Recognition of ribosomal protein S12 by a helical minibinder

A protein surface that mixes nonpolar and charged side chains poses a double problem. A binder must cover the nonpolar parts closely enough to displace water, while leaving the nearby charges either solvated or paired. The site considered here is such a surface, largely helical, on the eukaryotic 40S ribosomal protein S12, and the binder is a miniprotein of 73 residues. All structures and effects described come from computer prediction, and none has been measured.

Target sequence: MADDEETPVETAAGEGEVPVAEAAPAMDVETALKMVLKNALVHDGLARGLHECAKALDQEKGQLCVLSASCNEPAYTKLVEALCAEHGVNLMKVSDGKQLGEWAGLAKLDKEGGARKVIGCSCVVVKEWGEESDALNVLQDYFKSQK

Starting binder sequence: NIEEYIERRKRELRFFIRVALRFLRRKIPKNKLSKYIKRLKRYERMAKEVTTLNELESLFAKLIELIEIVQAQ

The two are predicted to dock like this:
Amino acid sequence: MADDEETPVETAAGEGEVPVAEAAPAMDVETALKMVLKNALVHDGLARGLHECAKALDQEKGQLCVLSASCNEPAYTKLVEALCAEHGVNLMKVSDGKQLGEWAGLAKLDKEGGARKVIGCSCVVVKEWGEESDALNVLQDYFKSQK
Amino acid sequence: NIEEYIERRKRELRFFIRVALRFLRRKIPKNKLSKYIKRLKRYERMAKEVTTLNELESLFAKLIELIEIVQAQ
Repeated sequence: MADDEETPVETAAGEGEVPVAEAAPAMDVETALKMVLKNALVHDGLARGLHECAKALDQEKGQLCVLSASCNEPAYTKLVEALCAEHGVNLMKVSDGKQLGEWAGLAKLDKEGGARKVIGCSCVVVKEWGEESDALNVLQDYFKSQK
Repeated sequence: NIEEYIERRKRELRFFIRVALRFLRRKIPKNKLSKYIKRLKRYERMAKEVTTLNELESLFAKLIELIEIVQAQ
């Protein structure tokens, strides 16, 4: 019954007739990325900064690469992108290097756990994931939807 | 200050060139490799002499162009 004609139809979009390539995740991709980076950080599995990241990718140790879209280093960005493509490493871009630095543990915490000083980070590479998590699954589903 | 910035960028540029050299050796066929190696070596020598921001950014632009050419092959 439901359909009635008149207007419940918000165009075809209301019917969900196309399987959405984008998965319906339990959490958003940005939150999932933050958690994945935290797990990798605790496991000592992060390379941080363009130098360490390029080295890790060049040595085929990268599982995931995250670049800041605010990075004004096109030469480094191009090299990192080329290395990711060569080795099949998934690549994500985020908008804010300060935020990426916080997620990668480049912040000095004050005595109440708040960030006192944050060092911006243009690139992070996950070498080892650490604990498995729902967040990792969300990211992996996101990368599948990008293909 | 600007002088410290330039010196840091020069160190980053030399590191970037070293990584690019290894990348080229893996991606470029041997019969074409020498011309790209010669070009990167020339850029490395230029990086030692750079004293201004404009010269530095010009070198980064040349490296971007080189990587793009290599990836298009």

On the target, L50, H51, A54, K55 and D58 form one helical stretch of the site. Another runs from P74 to H87 and includes Y76, K78, L79, A82, L83 and E86, with E73 in the loop just before it. The binder meets this surface with its helices 1 and 3. Each mutant is made from the running best, initially the starting design, and compared with it.

1. F15Y adds a hydroxyl to a ring on the binder's helix 1 that rests against the target's H51 and A54. Predicted binding strength for this mutant is lower than for the running best, and the mutation is dropped. No reliable bound arrangement emerges, so new contacts cannot be assigned. The hydroxyl may demand room, or a hydrogen-bond partner, that the site does not supply.

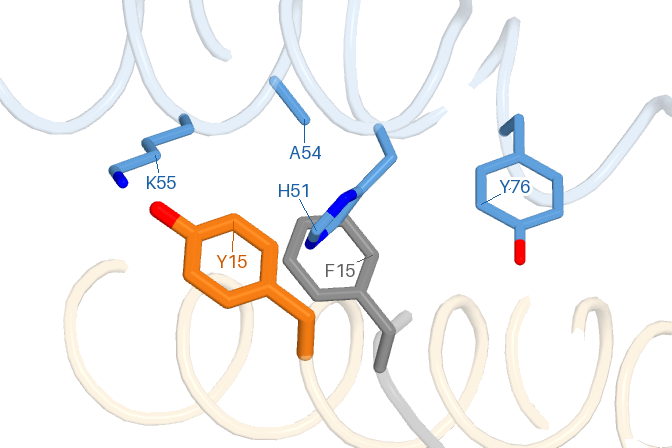
F15Y with target residues H51, A54, K55 and Y76, showing the old side chain in gray, the new one in orange and the target's residues in blue. Dashes in these pictures mark polar contacts in a single prediction; the discussion ignores those that don't recur across predictions.

2. F15T replaces the same ring with a small polar side chain, while F60W enlarges a helix 3 ring that lies against the target's Y76. With these mutations, the binder is predicted to hold the target less firmly, and neither is kept. Its placement is again uncertain. Lost surface at position 15 or added bulk at position 60 could be responsible.

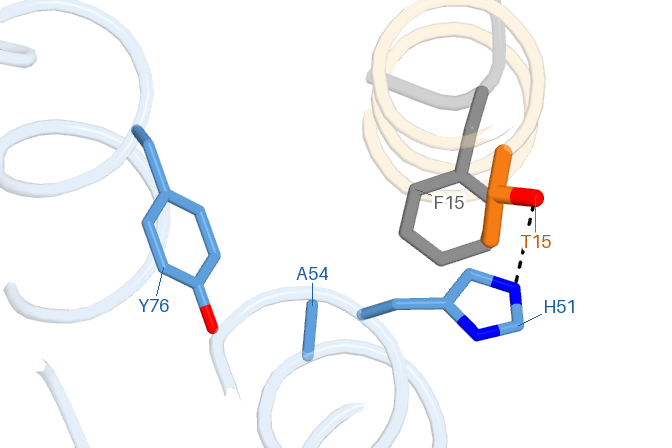
F15T with target residues H51, A54 and Y76.

3. F15Y, at the ring that meets H51 and A54, is combined with Q71M, on helix 3, where the glutamine only grazes the target's A82. Set against the running best, the mutant is computed to be inferior and is discarded. It yields no dependable complex. Since F15Y alone behaves likewise, all that can be said of the methionine is that it does not rescue the tyrosine.

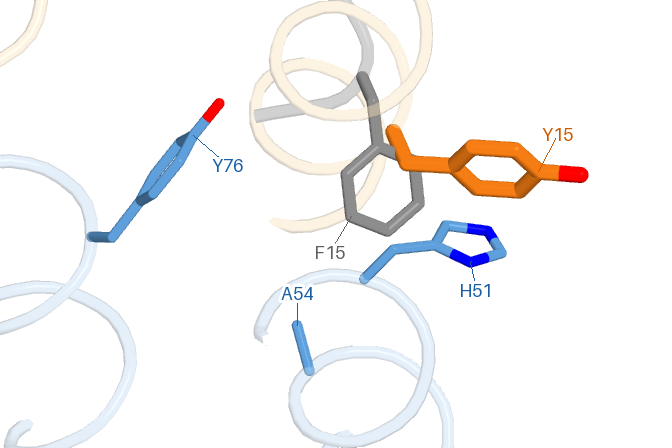
F15Y with target residues H51, A54 and Y76.

4. R9E reverses the charge of a helix 1 residue that forms a salt bridge with the target's E73, and E68D shortens a helix 3 residue that leans on and pairs with the target's K78. What these mutations produce in the model is tighter binding, and the mutant becomes the running best. E9 has no persistent contact, while D68 keeps both interactions with K78. The binder's E12 gains a hydrogen bond to H51, and F15 loses touch with A54. The new hydrogen bond may help, but the contacts do not readily explain a gain that comes with a lost salt bridge, and neither mutation can be credited separately.

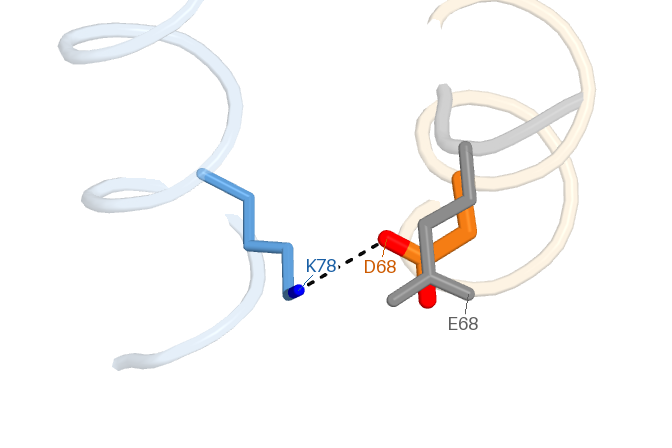
E68D with target residue K78.

5. V19T exchanges a methyl for a hydroxyl in a helix 1 side chain that touches the target's D58 and L79. Predicted binding strength seems about level with the running best, so valine stays. Threonine touches the same residues, and F15 regains A54. Between a carboxylate and a leucine, a similar branched shape seems to serve whether or not it is partly polar.

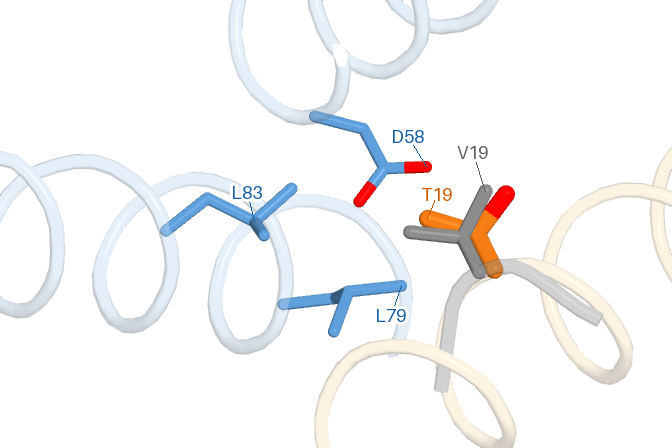
V19T with target residues D58, L79 and L83.

6. F23W enlarges a helix 1 ring that lies on the target's A82, L83 and E86. With this mutation, the binder is predicted to hold the target far more firmly, and the mutant is the new running best. The indole keeps A82 and L83 but trades E86 for L79. Its broad face thus meets a wholly nonpolar patch, and burying more of that patch is the likely source of the gain.

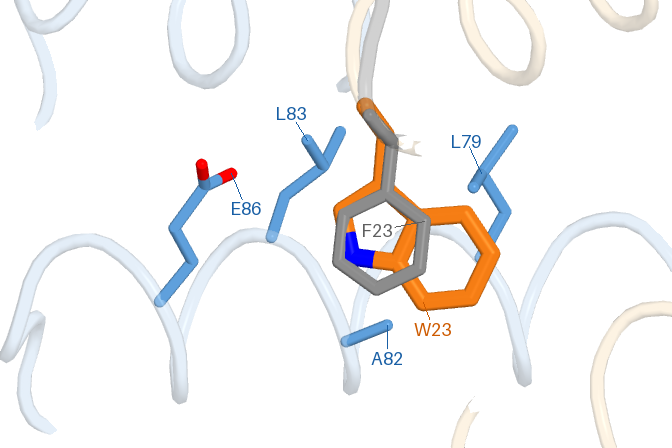
F23W with target residues L79, A82, L83 and E86.

7. F15Q puts a flexible amide in place of the binder's ring, which now rests on the target's H51 and K55. Against the running best, the mutant's computed binding is far inferior, and phenylalanine stays. Glutamine makes no lasting contact. Although F16 picks up L79, the hydrogen bond from E12 to H51 disappears, as do a backbone-mediated hydrogen bond between the binder's L13 and the target's Y76 and the contact of the binder's L63 with A75. The ring may therefore help seat its neighbours as well as cover H51.

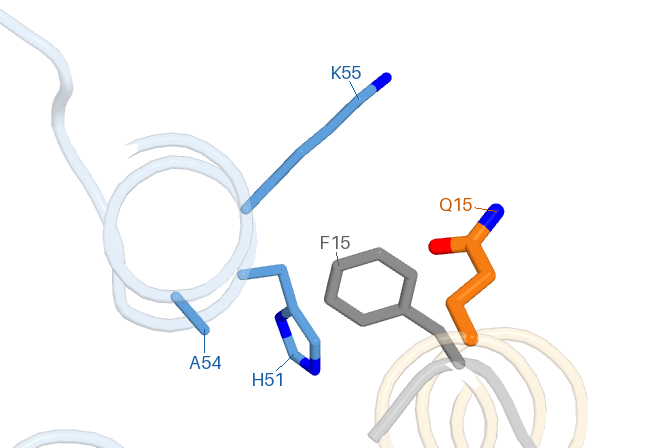
F15Q with target residues H51, A54 and K55.

8. F16L replaces a helix 1 ring that sits among the target's L50, H51, A54 and Y76. What it produces is essentially unaltered predicted binding, and it is not adopted. Leucine touches A75 and Y76, and the surrounding contacts rearrange. Among the changes, E12 gains a hydrogen bond to Y76 as L13 loses one, R26 reaches H87, and F60 moves from Y76 to A75. Such exchanges may offset one another, letting a smaller hydrophobe serve here.

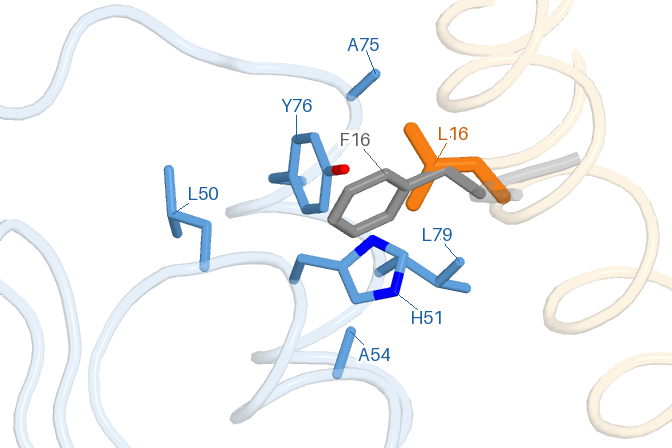
F16L with target residues L50, H51, A54, A75, Y76 and L79.

9. A20L adds bulk to a helix 1 residue whose methyl group meets the target's L79. Binding strength for the mutant is predicted to be lower than for the running best, and alanine is retained. Despite its size, leucine only brushes L79. F16 shifts from H51 to L79, W23 loses L79, and L63 loses A75. The larger side chain probably crowds a space that is already filled.

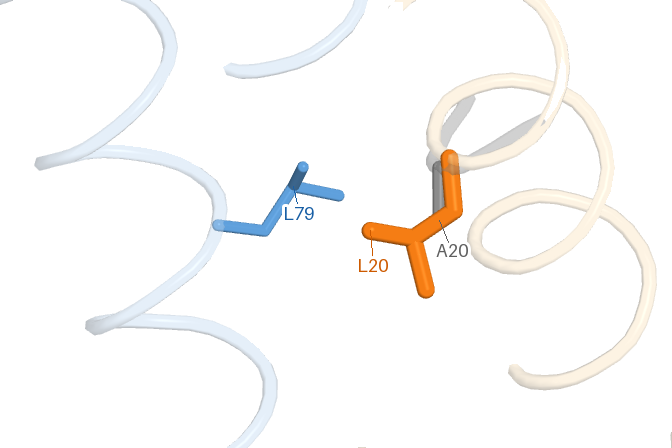
A20L with target residue L79.

10. F15M offers a flexible, nonpolar chain in place of the binder's ring on H51 and K55. With it, the modelled binder holds the target much less firmly, and the mutation is rejected. Methionine scarcely reaches H51. F16 gains L79, but on helix 3 the binder's I67 loses L79 and L63 loses A75. Hydrophobicity alone appears insufficient at position 15.

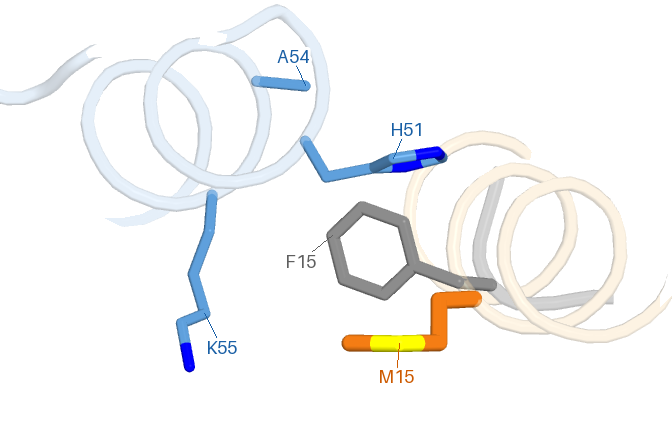
F15M with target residues H51, A54 and K55.

11. W23F restores the smaller ring over the target's L79, A82 and L83, and K27Y changes a helix 1 lysine that has no regular contact with the target. Compared with the running best, the mutant is predicted to be far inferior, and both mutations are dropped. The binder cannot be placed with confidence. Giving up the indole plausibly accounts for much of the loss, although earlier designs dock with F23, so the tyrosine may contribute.

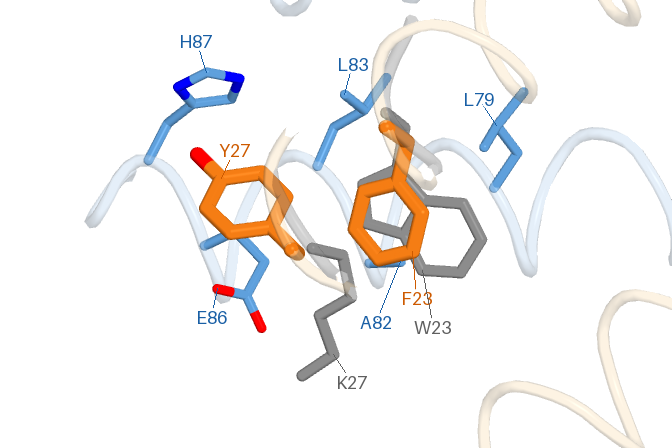
W23F and K27Y with target residues L79, A82, L83, E86 and H87.

12. F15L substitutes a branched hydrophobe for the binder's ring on H51 and K55. The computed result is much weaker binding, and the running best is unchanged. Leucine keeps H51 but not K55, and A20 loses L79. New contacts of L13 with Y76, F16 with L79 and F60 with E73 do not compensate. Leucine seems to lack the flat face and reach needed to span both H51 and K55.

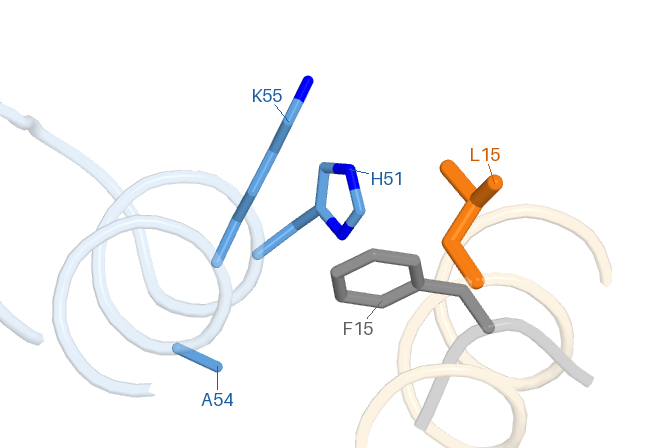
F15L with target residues H51, A54 and K55.

13. F15H places a smaller, polar aromatic ring at the same contact with H51 and K55. Predicted binding strength is far lower than for the running best, so F15 remains. No trustworthy complex is obtained. Taken together, the substitutions at this position suggest a need for a ring that is both flat and nonpolar: histidine and tyrosine bring polar groups, while leucine, methionine, glutamine and threonine lack the shape.

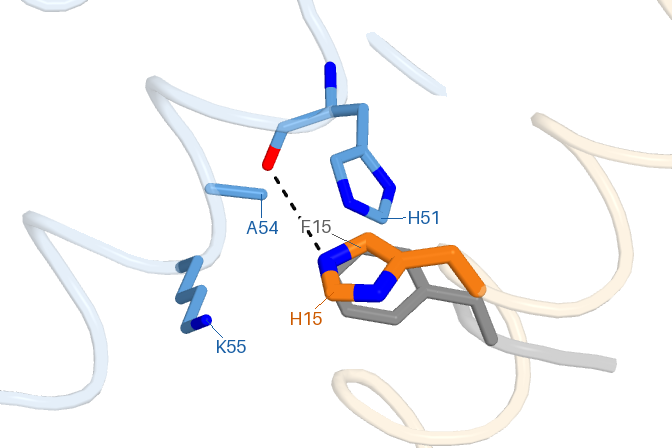
F15H with target residues H51, A54 and K55.

14. F60K replaces the helix 3 ring that lies against the target's Y76 with a long, positively charged side chain. With it, the binder is expected to hold the target more firmly, and the mutant becomes the running best. Lysine still lies against Y76 and adds a salt bridge to E73, which lost its partner with R9E. L13 also settles onto Y76, while L63 leaves A75. Lysine probably suits this spot because its methylenes can cover the tyrosine while its amine reaches the carboxylate.

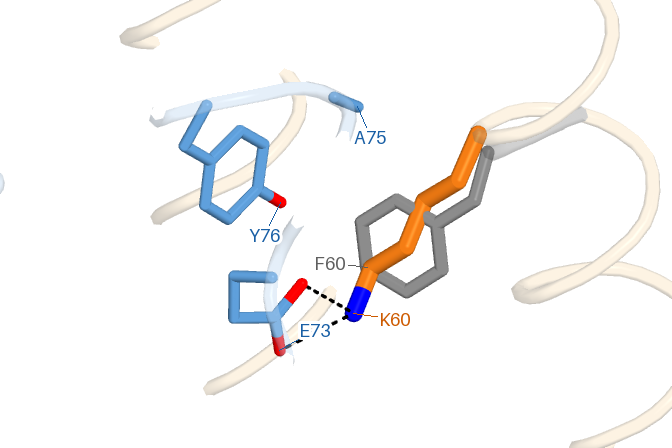
F60K with target residues E73, A75 and Y76.

15. R22I and R26H remove arginines from helix 1, where R22 forms a salt bridge with the target's D58 and R26 bridges both D58 and E86. Set against the running best, the mutant is computed to be inferior, and the arginines are kept. I22 touches D58, and H26 touches E86 and H87, but the salt bridges are gone. F15 gains A54, while F16 loses H51 and V19 loses D58. Simple contact seems a poor substitute for charge pairing here, though the loss cannot be divided between the mutations.

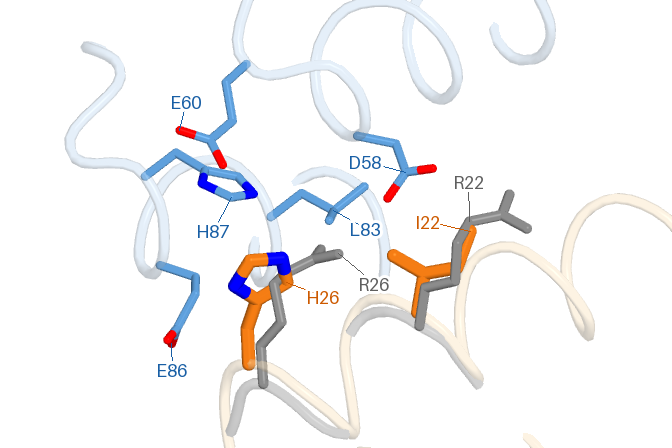
R22I and R26H with target residues D58, L83, E86 and H87.

16. I67M changes a branched helix 3 side chain, lying on the target's K78 and L79, to an unbranched one. Predicted binding is virtually unaltered, and isoleucine stays. Methionine meets the same residues, while the neighbouring D68 stops leaning on K78 but keeps its salt bridge. The position appears to accept either shape of hydrophobe.

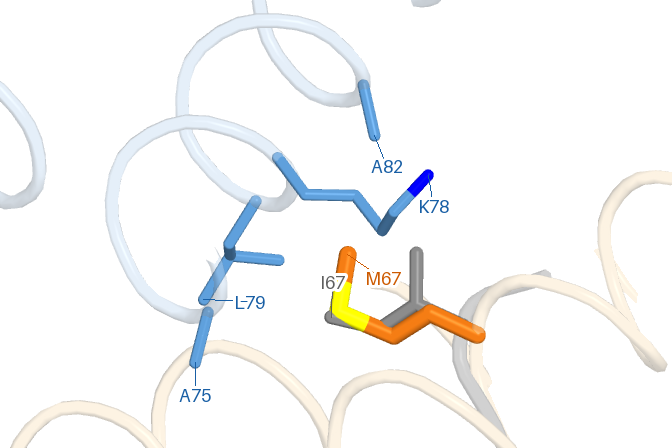
I67M with target residues A75, K78, L79 and A82.

17. L13Q alters a helix 1 residue that touches the target's Y76 and shares a backbone-mediated hydrogen bond with it, and R22E reverses the charge that pairs with the target's D58. Binding strength for the mutant is predicted to be far lower than for the running best, and neither mutation is kept. No credible bound structure results. Repulsion between E22 and D58 and poorer nonpolar cover for Y76 are both plausible causes.

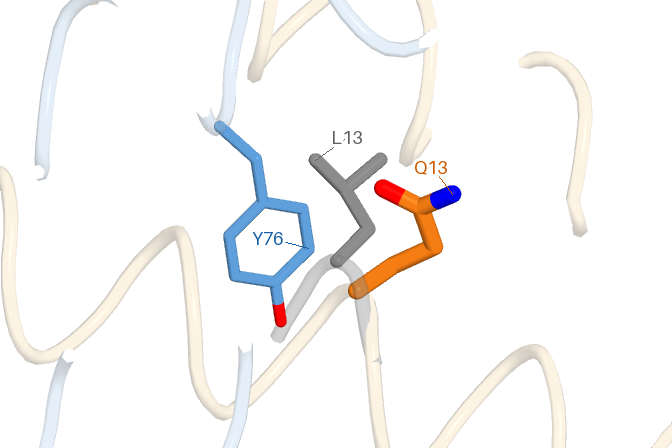
L13Q with target residue Y76.

The best design overall is mutant 14, which carries R9E, F23W, F60K and E68D. Its interface is modelled with confidence, and it is predicted to bind far better than the starting design.

Final binder sequence: NIEEYIEREKRELRFFIRVALRWLRRKIPKNKLSKYIKRLKRYERMAKEVTTLNELESLKAKLIELIDIVQAQ

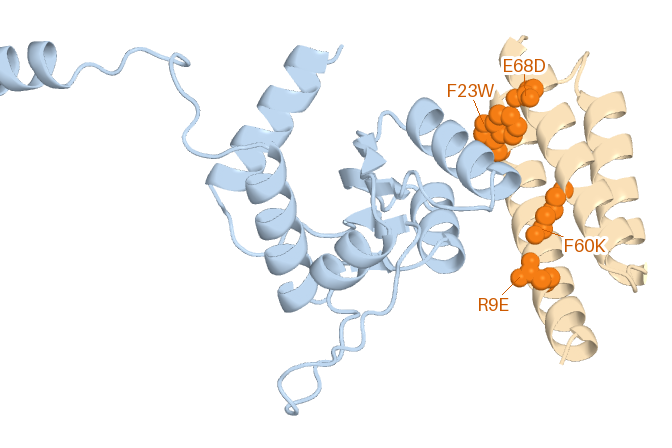
The whole final complex, with the target in pale blue, the binder in pale orange and the side chains that differ from the start as orange spheres.

For this target, the predictions favor a nonpolar centre with matched charges around it. Helix 1 carries most of the interface, with phenylalanine at binder position 15 against H51 and K55, tryptophan at 23 over L79, A82 and L83, and a small residue at 20 between them. L13 covers Y76, and E12 hydrogen-bonds to H51. There is more latitude at 16 (phenylalanine or leucine), 19 (valine or threonine) and, on helix 3, 67 (isoleucine or methionine).

Around this centre, the predictions favor arginines at binder positions 22 and 26 facing D58 and E86, lysine at 60 reaching past Y76 to E73, and an acidic residue at 68 paired with K78. E9 is less instructive, since it arrives only together with E68D and ends up near the like charge of E73. The changes to avoid, on this computed evidence, are polar or non-aromatic replacements for F15, added bulk at 20, a smaller ring at 23, and loss of the positive charges that face the target's acidic residues.